A methionine, with several more along the neighbouring helices, gave this site its character: a greasy patch bordered by acidic residues, histidines and lysines. The target was a viral A-type inclusion protein from a Saprospiraceae bacterium, possibly just one domain of it, and the binder was an antibody Fv. Nothing was measured in a lab, so every structure and effect here is a computer prediction.

Target: MRITLFLLISFFCSCNEKQKAAEPAQNPLYEEVMAIHDQVMPEMTTIHNLKKDLKALEKPETKDIILAQVKGLNDADEAMMTWMAAFKVPEDKTQEEAYLLLEKEKIKQVSDLMYASMESAKKMIDSLQIQNK

Starting Fv: VH: EVQLQESGPSLVKPSQTLSLTCSVTGDSISGFYWSWIRKFPGNKLEYMGYISYKGSTFYHPSLKSRISITRDTSKNQHYLQLSSVTTEDTATYYCANFLRDYWGEGTLVTVSA VL: DIVLTQSPATLSVTPGDSVSLSCRASQSVSRRLHWYQQKSHESPRLLIKYANELESGIPSRFSGSGSGTDFTLSINSVETEDFGMYFCQQYDVNLYTFGGGTKLEIK

Folding the sequences together gives this model.
């Protein structure tokens, strides 16, 4: 009974240890910032492919408008990379919430820029493909 | 199809600078972001840093004083330099794209007297 | 830094067995965890992103699960080409770390 009870307690304690190991909760605001980042990061591949598609449609008469679109896509990607390089949650807990609220707005602006640049490029590609038949 | 290939010396002496080249085919390096990762003996992987299409870099803080990642868009290559190497820098070095879904074959660099 | 602990270090199995590989993080990483395979003399290959999203071109016998600190890579009916090293990797914006790996080998 004591050995059996000890084994049951050990098994029961293992379940509690898993629950406790998962208990260090992420700051909800940190997770909000990261959710925006995580949703948009795969779109860097989309941006890359859009740049390739634009360059494949380039002709002497469309060079400048294609270059402008490629620049817009590059600037959007660079905004994400700049944000990532600068992002560092302060060690001072009294400043953490204000920092994360600001960074949430910044990453939202990066997200908006990336989606706007992709939409603009997709419209340009559609227009150029119609002209090329 | 994107392909990456590392090249450079397989043996470097302590205190020297390790210099590696990543050659990219099937895509332009000016259109994306490119990373270096290394694998130590014992299978520990370490992310080293990346370079942007505009030449901006991010380096792992533990390497910041010794690492340089550069590029030459006319050759479609990017480069790793790691200064003041020790035997603890012995590793297989990989280049990869930023999202790490394309990796080079890796090159073993041994740091030994 | 966030430490990822993989277990077991080595797993010996017969082709056709189903297996589970564990990765535990020293603090919650939510779902920001990737799984890689590395066969002998090859580069790492991305298998699973975001804890459970199968990468394009990866066989459906691979699956991932978990969130927070406890993650599992499962292989249904191991095939001979599956033997090799498996690594988990967490990605925070300014902190990328890898687990020590699990070697999957033939029994």
């Amino acid at each position: 009974m004591r050995i059996t009870l000890f084994l049951l307690i050990s098994f029961f304690c293992s379940c509690n240890e898993k629950q406790k190991a998962a208990e260090p909760a992420q700051n909800p605001l940190y997770e909000e910032v990261m959710a925006i980042h995580d949703q948009v990061m795969p779109e860097m591949t989309t941006i890359h492919n859009l740049k390739k598609d634009l360059k494949a449609l380039e002709k002497p008469e469309t060079k400048d408008i294609i270059l402008a679109q490629v620049k817009g896509l590059n600037d959007a990607d660079e905004a994400m990379m700049t944000w990532m390089a600068a992002f560092k949650v302060p060690e001072d807990k009294t400043q953490e919430e204000a920092y994360l609220l600001l960074e949430k707005e910044k990453i939202k602006q990066v997200s908006d820029l990336m989606y706007a640049s992709m939409e603009s490029a997709k419209k340009m590609i559609d227009s150029l493909q119609i002209q090329n038949k | 199809e994107v392909q990456l290939q590392e090249s450079g010396p397989s043996l470097v002496k302590p205190s020297q600078t390790l210099s590696l080249t990543c050659s990219v085919t099937g895509d332009s390096i000016s259109g994306f972001y490119w990373s270096w990762i290394r694998k130590f003996p014992g299978n520990k992987l370490e992310y080293m840093g990346y370079i942007s299409y505009k030449g901006s870099t991010f380096y792992h803080p533990s390497l910041k004083s010794r690492i340089s990642i550069t590029r030459d868009t006319s050759k479609n290559q990017h480069y790793l330099q790691l200064s003041s190497v020790t035997t603890e820098d012995t590793a297989t070095y990989y280049c990869a794209n930023f999202l790490r879904d394309y990796w080079g074959e890796g090159t073993l660099v041994t740091v030994s007297a | 830094d966030i430490v990822l602990t993989q277990s077991p270090a080595t797993l010996s199995v017969t082709p056709g067995d189903s297996v589970s590989l564990s990765c535990r993080a020293s603090q919650s990483v939510s779902r920001r965890l990737h799984w890689y395979q590395q066969k002998s003399h090859e580069s790492p290959r991305l298998l699973i992103k975001y804890a459970n999203e199968l990468e394009s071109g990866i066989p459906s016998r691979f699956s991932g699960s978990g969130s927070g600190t406890d993650f599992t890579l499962s292989i249904n009916s191991v095939e001979t080409e599956d033997f090799g090293m498996y690594f988990c990797q967490q990605y925070d914006v300014n902190l990328y770390t890898f687990g020590g790996g699990t070697k999957l080998e033939i029994k």

Numbering runs sequentially along each chain. Each variant was compared with the template, meaning the best design up to that point.

The first variant had serine in place of heavy-chain Asp27, which hydrogen-bonded to target His48, and isoleucine in place of light-chain Val93, which lay against target Met34, His37, Trp83, Met84 and Phe87. It scored below the template. No reliable binding pose emerged, so neither swap could be singled out, though Val93's crowded surroundings may have left little room for a larger side chain.

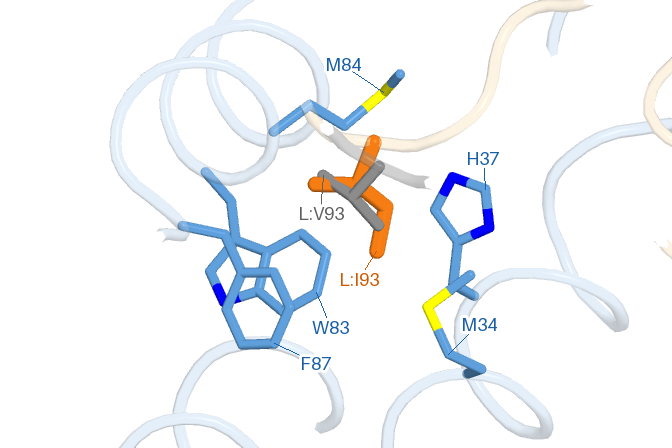
Isoleucine in place of light-chain Val93 near target Met34, His37, Trp83, Met84 and Phe87, with the old side chain gray, the new one orange and target residues blue. Throughout, dashed lines are the polar contacts of just the one model drawn; the description keeps to bonds found in a majority of the models.

Next came methionine in place of heavy-chain Arg100, a CDR-H3 residue with no consistent target contact. The predicted effect was positive, and Met100 joined the template. It made no lasting contact either, but the pose moved: light-chain Tyr91 gained a hydrogen bond to target Asp38, while light-chain Val93 left target His37. The benefit was presumably indirect, perhaps through the shape or charge of the loop.

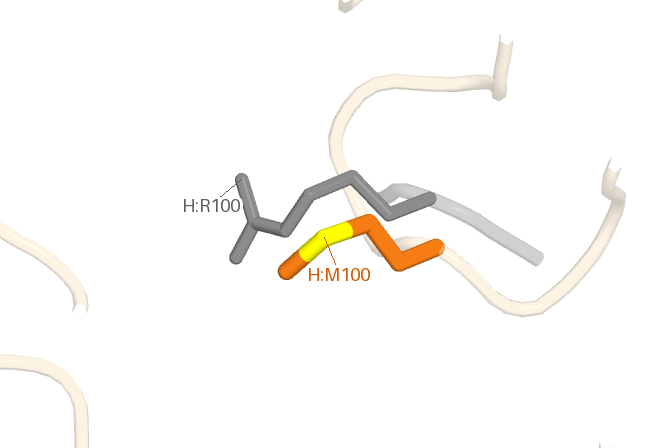
Methionine in place of heavy-chain Arg100, with no target residue near enough to draw.

Another variant combined proline in place of heavy-chain Gly31 with tyrosine in place of heavy-chain Phe32. The glycine backbone hydrogen-bonded to target His48 and Lys51, and the phenylalanine rested on that same histidine. This pair ranked far lower and could not be placed with confidence. Proline restricts the backbone and lacks an amide hydrogen, which may have disturbed CDR-H1, but the added tyrosine hydroxyl could also have been responsible.

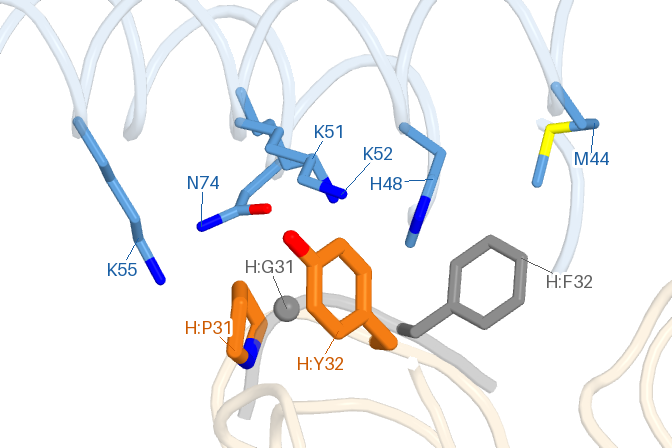
Proline and tyrosine in place of heavy-chain Gly31 and Phe32, near target Met44, His48 and Lys51.

Glutamine was then tried in place of heavy-chain Leu99, which only grazed target Met41 and Thr45. The predicted effect was about neutral, and leucine stayed. Gln99 hydrogen-bonded to Thr45 and light-chain Gln27 reached target Pro24, but in the shifted pose heavy-chain Asp27 and Gly31 lost their bonds to target His48. Gains and losses apparently cancelled.

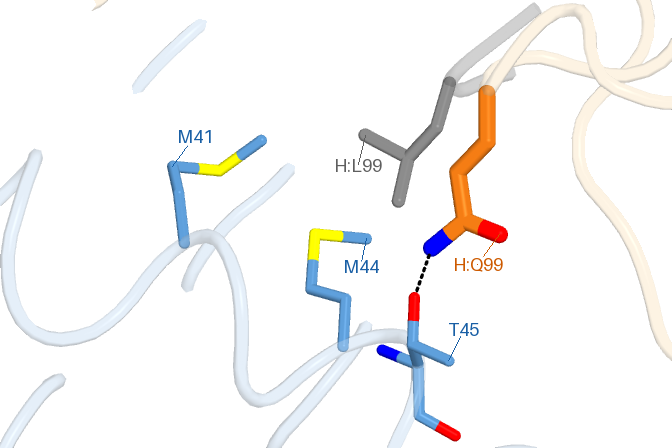
Glutamine in place of heavy-chain Leu99, beside target Met41, Met44 and Thr45.

In CDR-L3, tyrosine went in place of light-chain Asn94, which hydrogen-bonded to the backbone of target Met84. The swap was predicted to impair binding. There was no trustworthy pose to inspect, but the aromatic ring may have been too bulky for this spot.

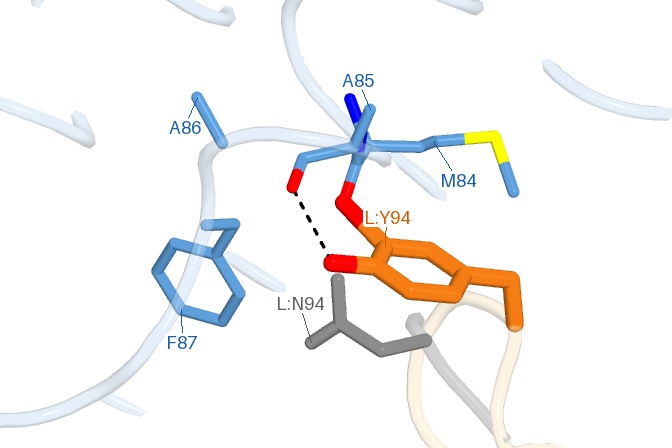
Tyrosine in place of light-chain Asn94, near target Met84, Ala85 and Phe87.

Serine in place of the same light-chain Asn94 was paired with asparagine in place of heavy-chain Ser52, which lightly brushed target Glu78. The variant scored far below the template. Its pose was too uncertain for contacts to explain the drop or divide it between the swaps.

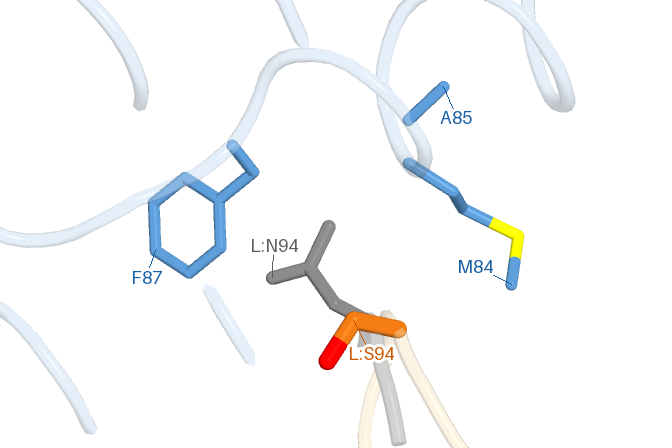
Serine in place of light-chain Asn94, near target Met84, Ala85 and Phe87.

Valine in place of light-chain Asn94 came with aspartate in place of light-chain Tyr91, which leaned on target His37 and hydrogen-bonded to target Asp38. The predicted effect was strongly negative, again without a dependable pose. A carboxylate beside Asp38 would plausibly be repelled, although the valine may have contributed too.

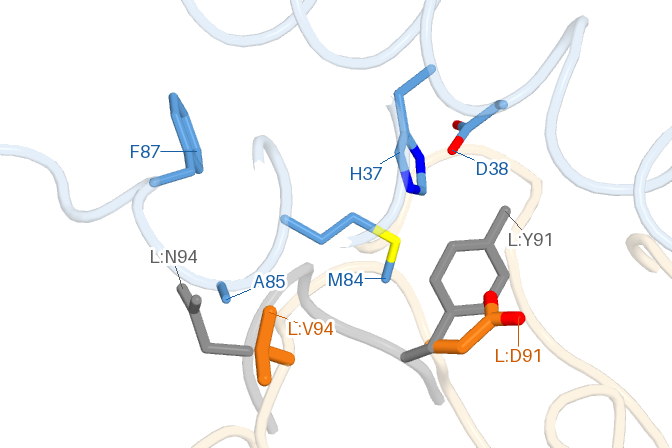
Aspartate and valine in place of light-chain Tyr91 and Asn94, laid onto the earlier design's pose near target His37, Asp38 and Met84.

Back in CDR-H1, a variant had tryptophan in place of heavy-chain Gly31 and proline in place of heavy-chain Tyr33. The glycine offered only its backbone bonds to target His48 and Lys51, whereas the tyrosine touched target Met44, Asp77 and Met81 and hydrogen-bonded to target Glu78. The pair ranked far higher and became the template.

Trp31 kept the backbone bonds and laid its ring against target Lys51 and Lys55, whose long aliphatic stems suit an aromatic face. Pro33 still touched Met44 and Met81. As the pose adjusted, heavy-chain Ser52 reached Met81 and the heavy-chain Lys54 backbone bonded to Glu78. The smaller residue at 33 may have let CDR-H2 settle closer, but neither swap was tested alone.

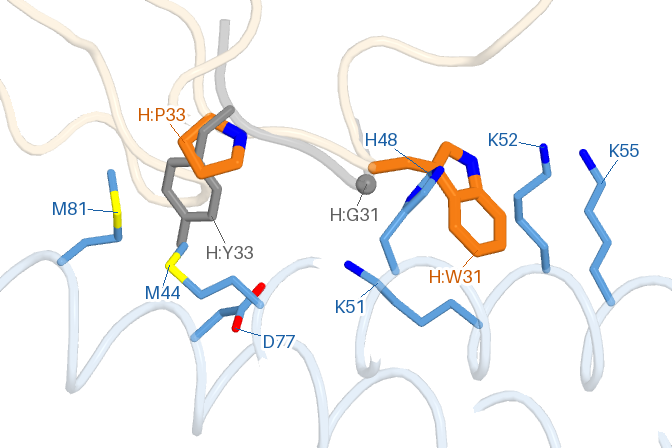
Tryptophan and proline in place of heavy-chain Gly31 and Tyr33, with target Met44, His48, Lys51, Lys55 and Met81.

Heavy-chain Ser52 now hydrogen-bonded to target Glu78 as well as touching target Met81. Isoleucine in place of Ser52 was combined with tyrosine in place of light-chain Asp92, a hydrogen-bond partner of target Tyr30. Together they were expected to hurt. Both new residues touched the same partners without the hydrogen bonds. The salt bridge from heavy-chain Lys54 to target Asp75 also disappeared, as did the bond from heavy-chain Ser56 to Glu78. Extra nonpolar contact seemed a poor exchange for these polar links.

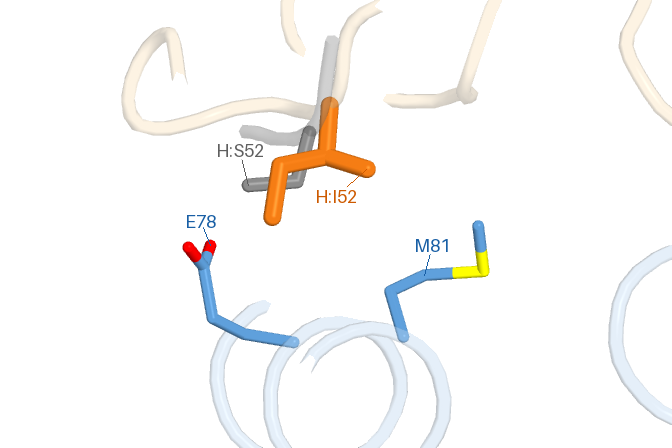
Isoleucine in place of heavy-chain Ser52, beside target Glu78 and Met81.

Lysine in place of heavy-chain Ser52 changed that Glu78 and Met81 contact on its own. It ranked lower than the template. Lys52 did form a salt bridge with target Glu78 and a hydrogen bond to target Thr82, but heavy-chain Lys54 lost its hold on Glu78 and heavy-chain Trp31 its bond to target His48. A small residue at 52 probably left room for its neighbours to engage.

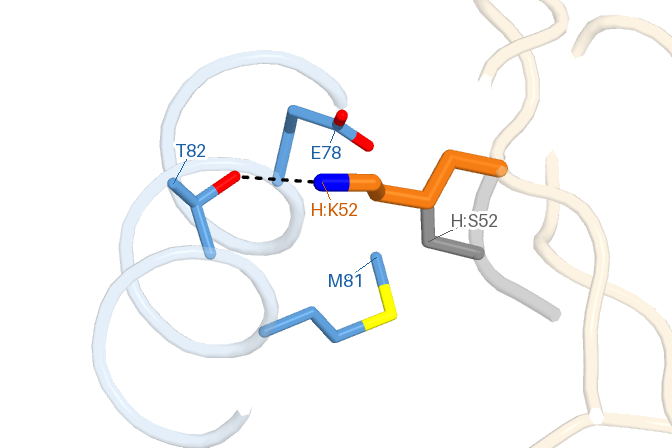
Lysine in place of heavy-chain Ser52, with target Glu78, Met81 and Thr82.

Leucine went in place of light-chain Asn94, which by then touched target Met84 and hydrogen-bonded to the backbones of Met84 and Phe87. The swap was predicted to improve binding and was carried forward. Leu94 only skimmed Met84. In the new pose, light-chain Tyr50 moved from target Pro42 to hydrogen-bond with target Asp38, while light-chain Val93 lost target Met34 and heavy-chain Trp31 lost its bond to target His48. These contacts did not explain the gain, but the asparagine's hydrogen bonds were evidently dispensable.

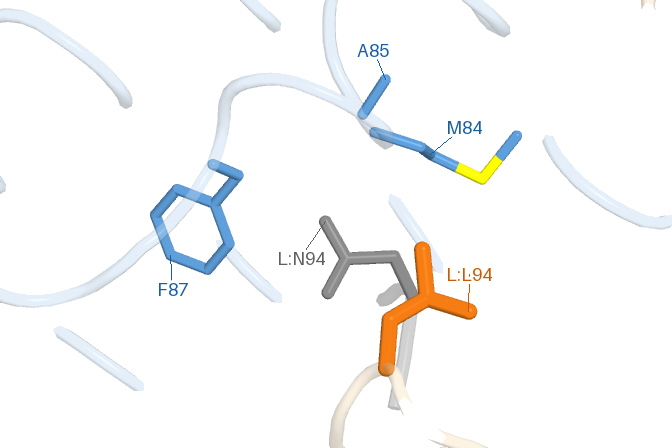
Leucine in place of light-chain Asn94, near target Met84, Ala85 and Phe87.

Heavy-chain Leu99 now sat against target Met41, and lysine was tried in place of it. This variant scored far below the template. Lys99 traded Met41 for a hydrogen bond to target Thr45, and heavy-chain Pro33 came away from target Met44. Since neutral glutamine had made the same bond at no clear cost on an earlier template, a charge beside the methionine patch was the likely problem.

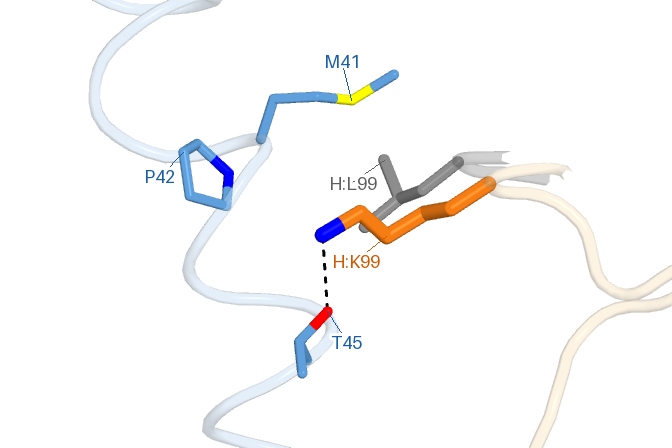
Lysine in place of heavy-chain Leu99, near target Met41, Pro42 and Thr45.

Methionine in place of heavy-chain Leu99 offered target Met41 a different nonpolar neighbour. Its predicted effect was negative. Met99 kept that contact, and the pose shifted to bring heavy-chain Trp31 against target Val70. The contacts gave no clear reason for the decline.

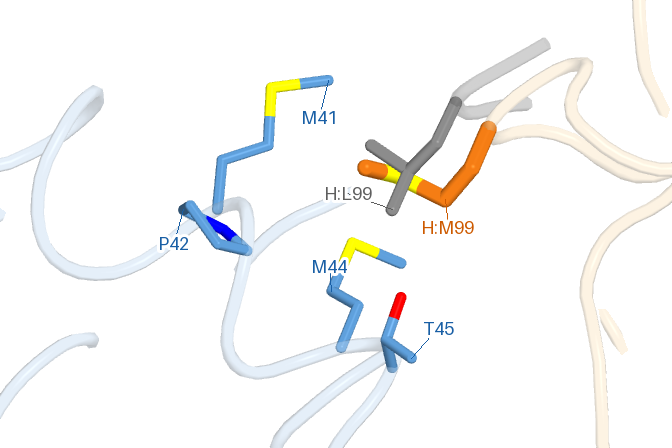
Methionine in place of heavy-chain Leu99, among target Met41, Pro42, Met44 and Thr45.

The following variant had aspartate in place of heavy-chain Gly26, at the fringe near target Lys52, and glutamate in place of heavy-chain Lys54, which formed a salt bridge with target Asp75 and contacted target Glu78. It scored about level with the template and was not kept. Asp26 stayed peripheral. Glu54 put a like charge near Asp75 but preserved the backbone bond and packing with Glu78, and light-chain Ser28 gained a bond to target Gln26. The salt bridge may have mattered little, or the gains elsewhere may have masked its loss.

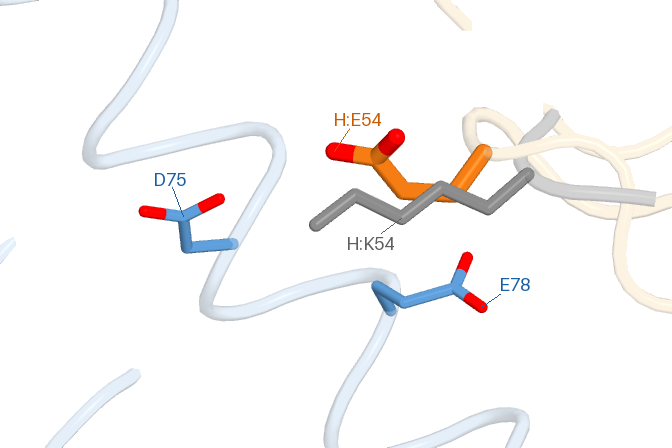
Glutamate in place of heavy-chain Lys54, beside target Asp75 and Glu78.

Lysine was placed next door, in place of heavy-chain Tyr53, whose ring lay on target Asn74 and Asp77 and which hydrogen-bonded to Asp77. The swap was expected to hurt badly. Despite the acidic surroundings, Lys53 found no stable partner, the pose moved, and heavy-chain Lys54 lost its backbone bond to target Glu78. The tyrosine's shape seemed to count for more than a complementary charge.

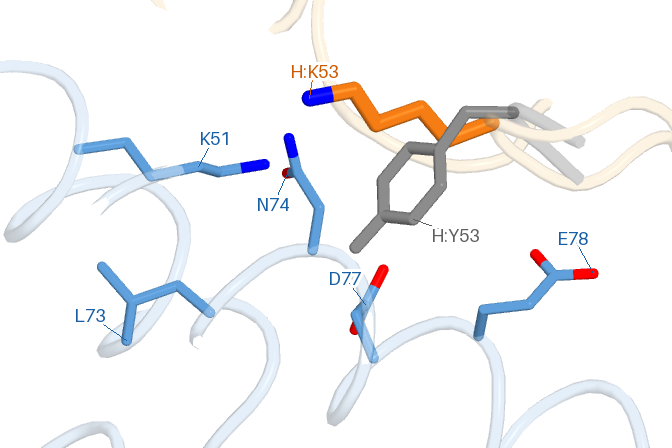
Lysine in place of heavy-chain Tyr53, near target Asn74, Asp77 and Glu78.

Threonine in place of heavy-chain Asp27 was combined with alanine in place of light-chain Tyr50. The aspartate touched and hydrogen-bonded to target His48, and the tyrosine did likewise with target Asp38. This variant ranked higher, and both swaps entered the template. Thr27 kept the His48 bond, while Ala50 had no regular contact. With nothing visibly gained, the reason remained unclear, as did which swap helped.

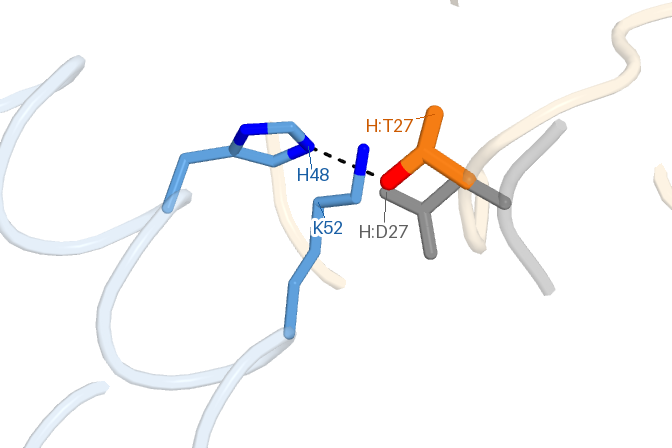
Threonine in place of heavy-chain Asp27 near target His48 and Lys52, with the old binder laid onto the new pose.

Another variant moved a hydroxyl between chains, with tyrosine in place of heavy-chain Phe98 and phenylalanine in place of light-chain Tyr91. Phe98 nestled among target Met41, Met44, Met81 and Met84, and Tyr91 rested on target His37. The pair was predicted to impair binding severely. Tyr98 lost Met84, Phe91 made only glancing contacts, and the altered pose pulled heavy-chain Trp31 off target Lys52 and heavy-chain Phe32 off Met44. A hydroxyl in the methionine pocket was a plausible cause, though the light-chain swap could not be cleared.

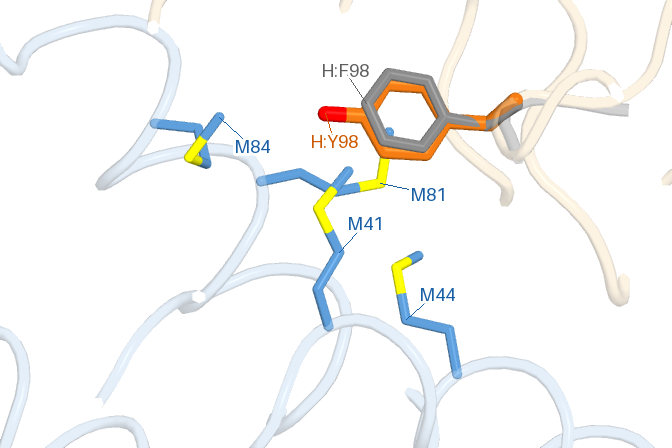
Tyrosine in place of heavy-chain Phe98, among target Met41, Met44, Met81 and Met84.

The best design overall carried heavy-chain Thr27, Trp31, Pro33 and Met100 with light-chain Ala50 and Leu94. It ranked far higher than the start, and its interface was predicted with confidence.

Final Fv: VH: EVQLQESGPSLVKPSQTLSLTCSVTGTSISWFPWSWIRKFPGNKLEYMGYISYKGSTFYHPSLKSRISITRDTSKNQHYLQLSSVTTEDTATYYCANFLMDYWGEGTLVTVSA VL: DIVLTQSPATLSVTPGDSVSLSCRASQSVSRRLHWYQQKSHESPRLLIKAANELESGIPSRFSGSGSGTDFTLSINSVETEDFGMYFCQQYDVLLYTFGGGTKLEIK

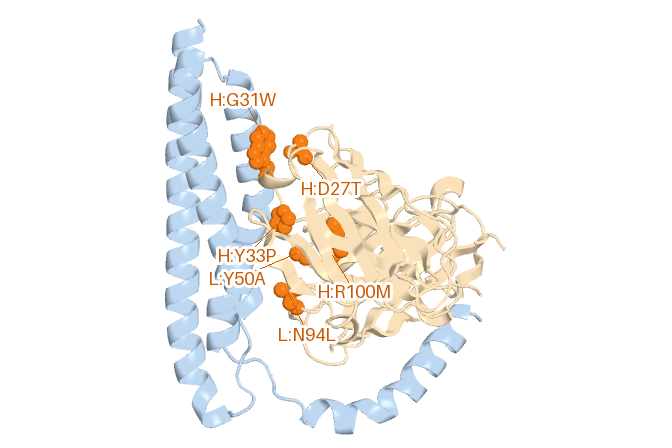
The whole final complex, with the target pale blue, the binder pale orange and side chains that differ from the start as orange spheres.

For this target, the predictions favored a nonpolar centre over Met41, Met44, Met81 and Met84, supplied by heavy-chain Phe98, Phe32, Pro33, Tyr50 and Leu99. On one flank they favored heavy-chain Trp31, introduced together with Pro33, lying along the target's lysines, with heavy-chain Thr27 bonding to target His48. Against target Asp77 and Glu78, they favored tyrosine at heavy-chain 53 and a small hydroxyl side chain at 52. In the light chain, the preferred design retained Arg32 paired with target Glu31 and Asp38, Tyr91 on target His37 and Asp92 bonded to target Tyr30, and it had leucine at 94.

The predictions argued against lysine at heavy-chain 52, 53 or 99, methionine at heavy-chain 99 and tyrosine at light-chain 94. On the weaker evidence of paired swaps, they also disfavored proline at heavy-chain 31, a hydroxyl on heavy-chain Phe98 and an acid at light-chain 91. A new hydrogen bond or salt bridge was not enough to improve predicted binding when it came at the expense of neighbouring contacts.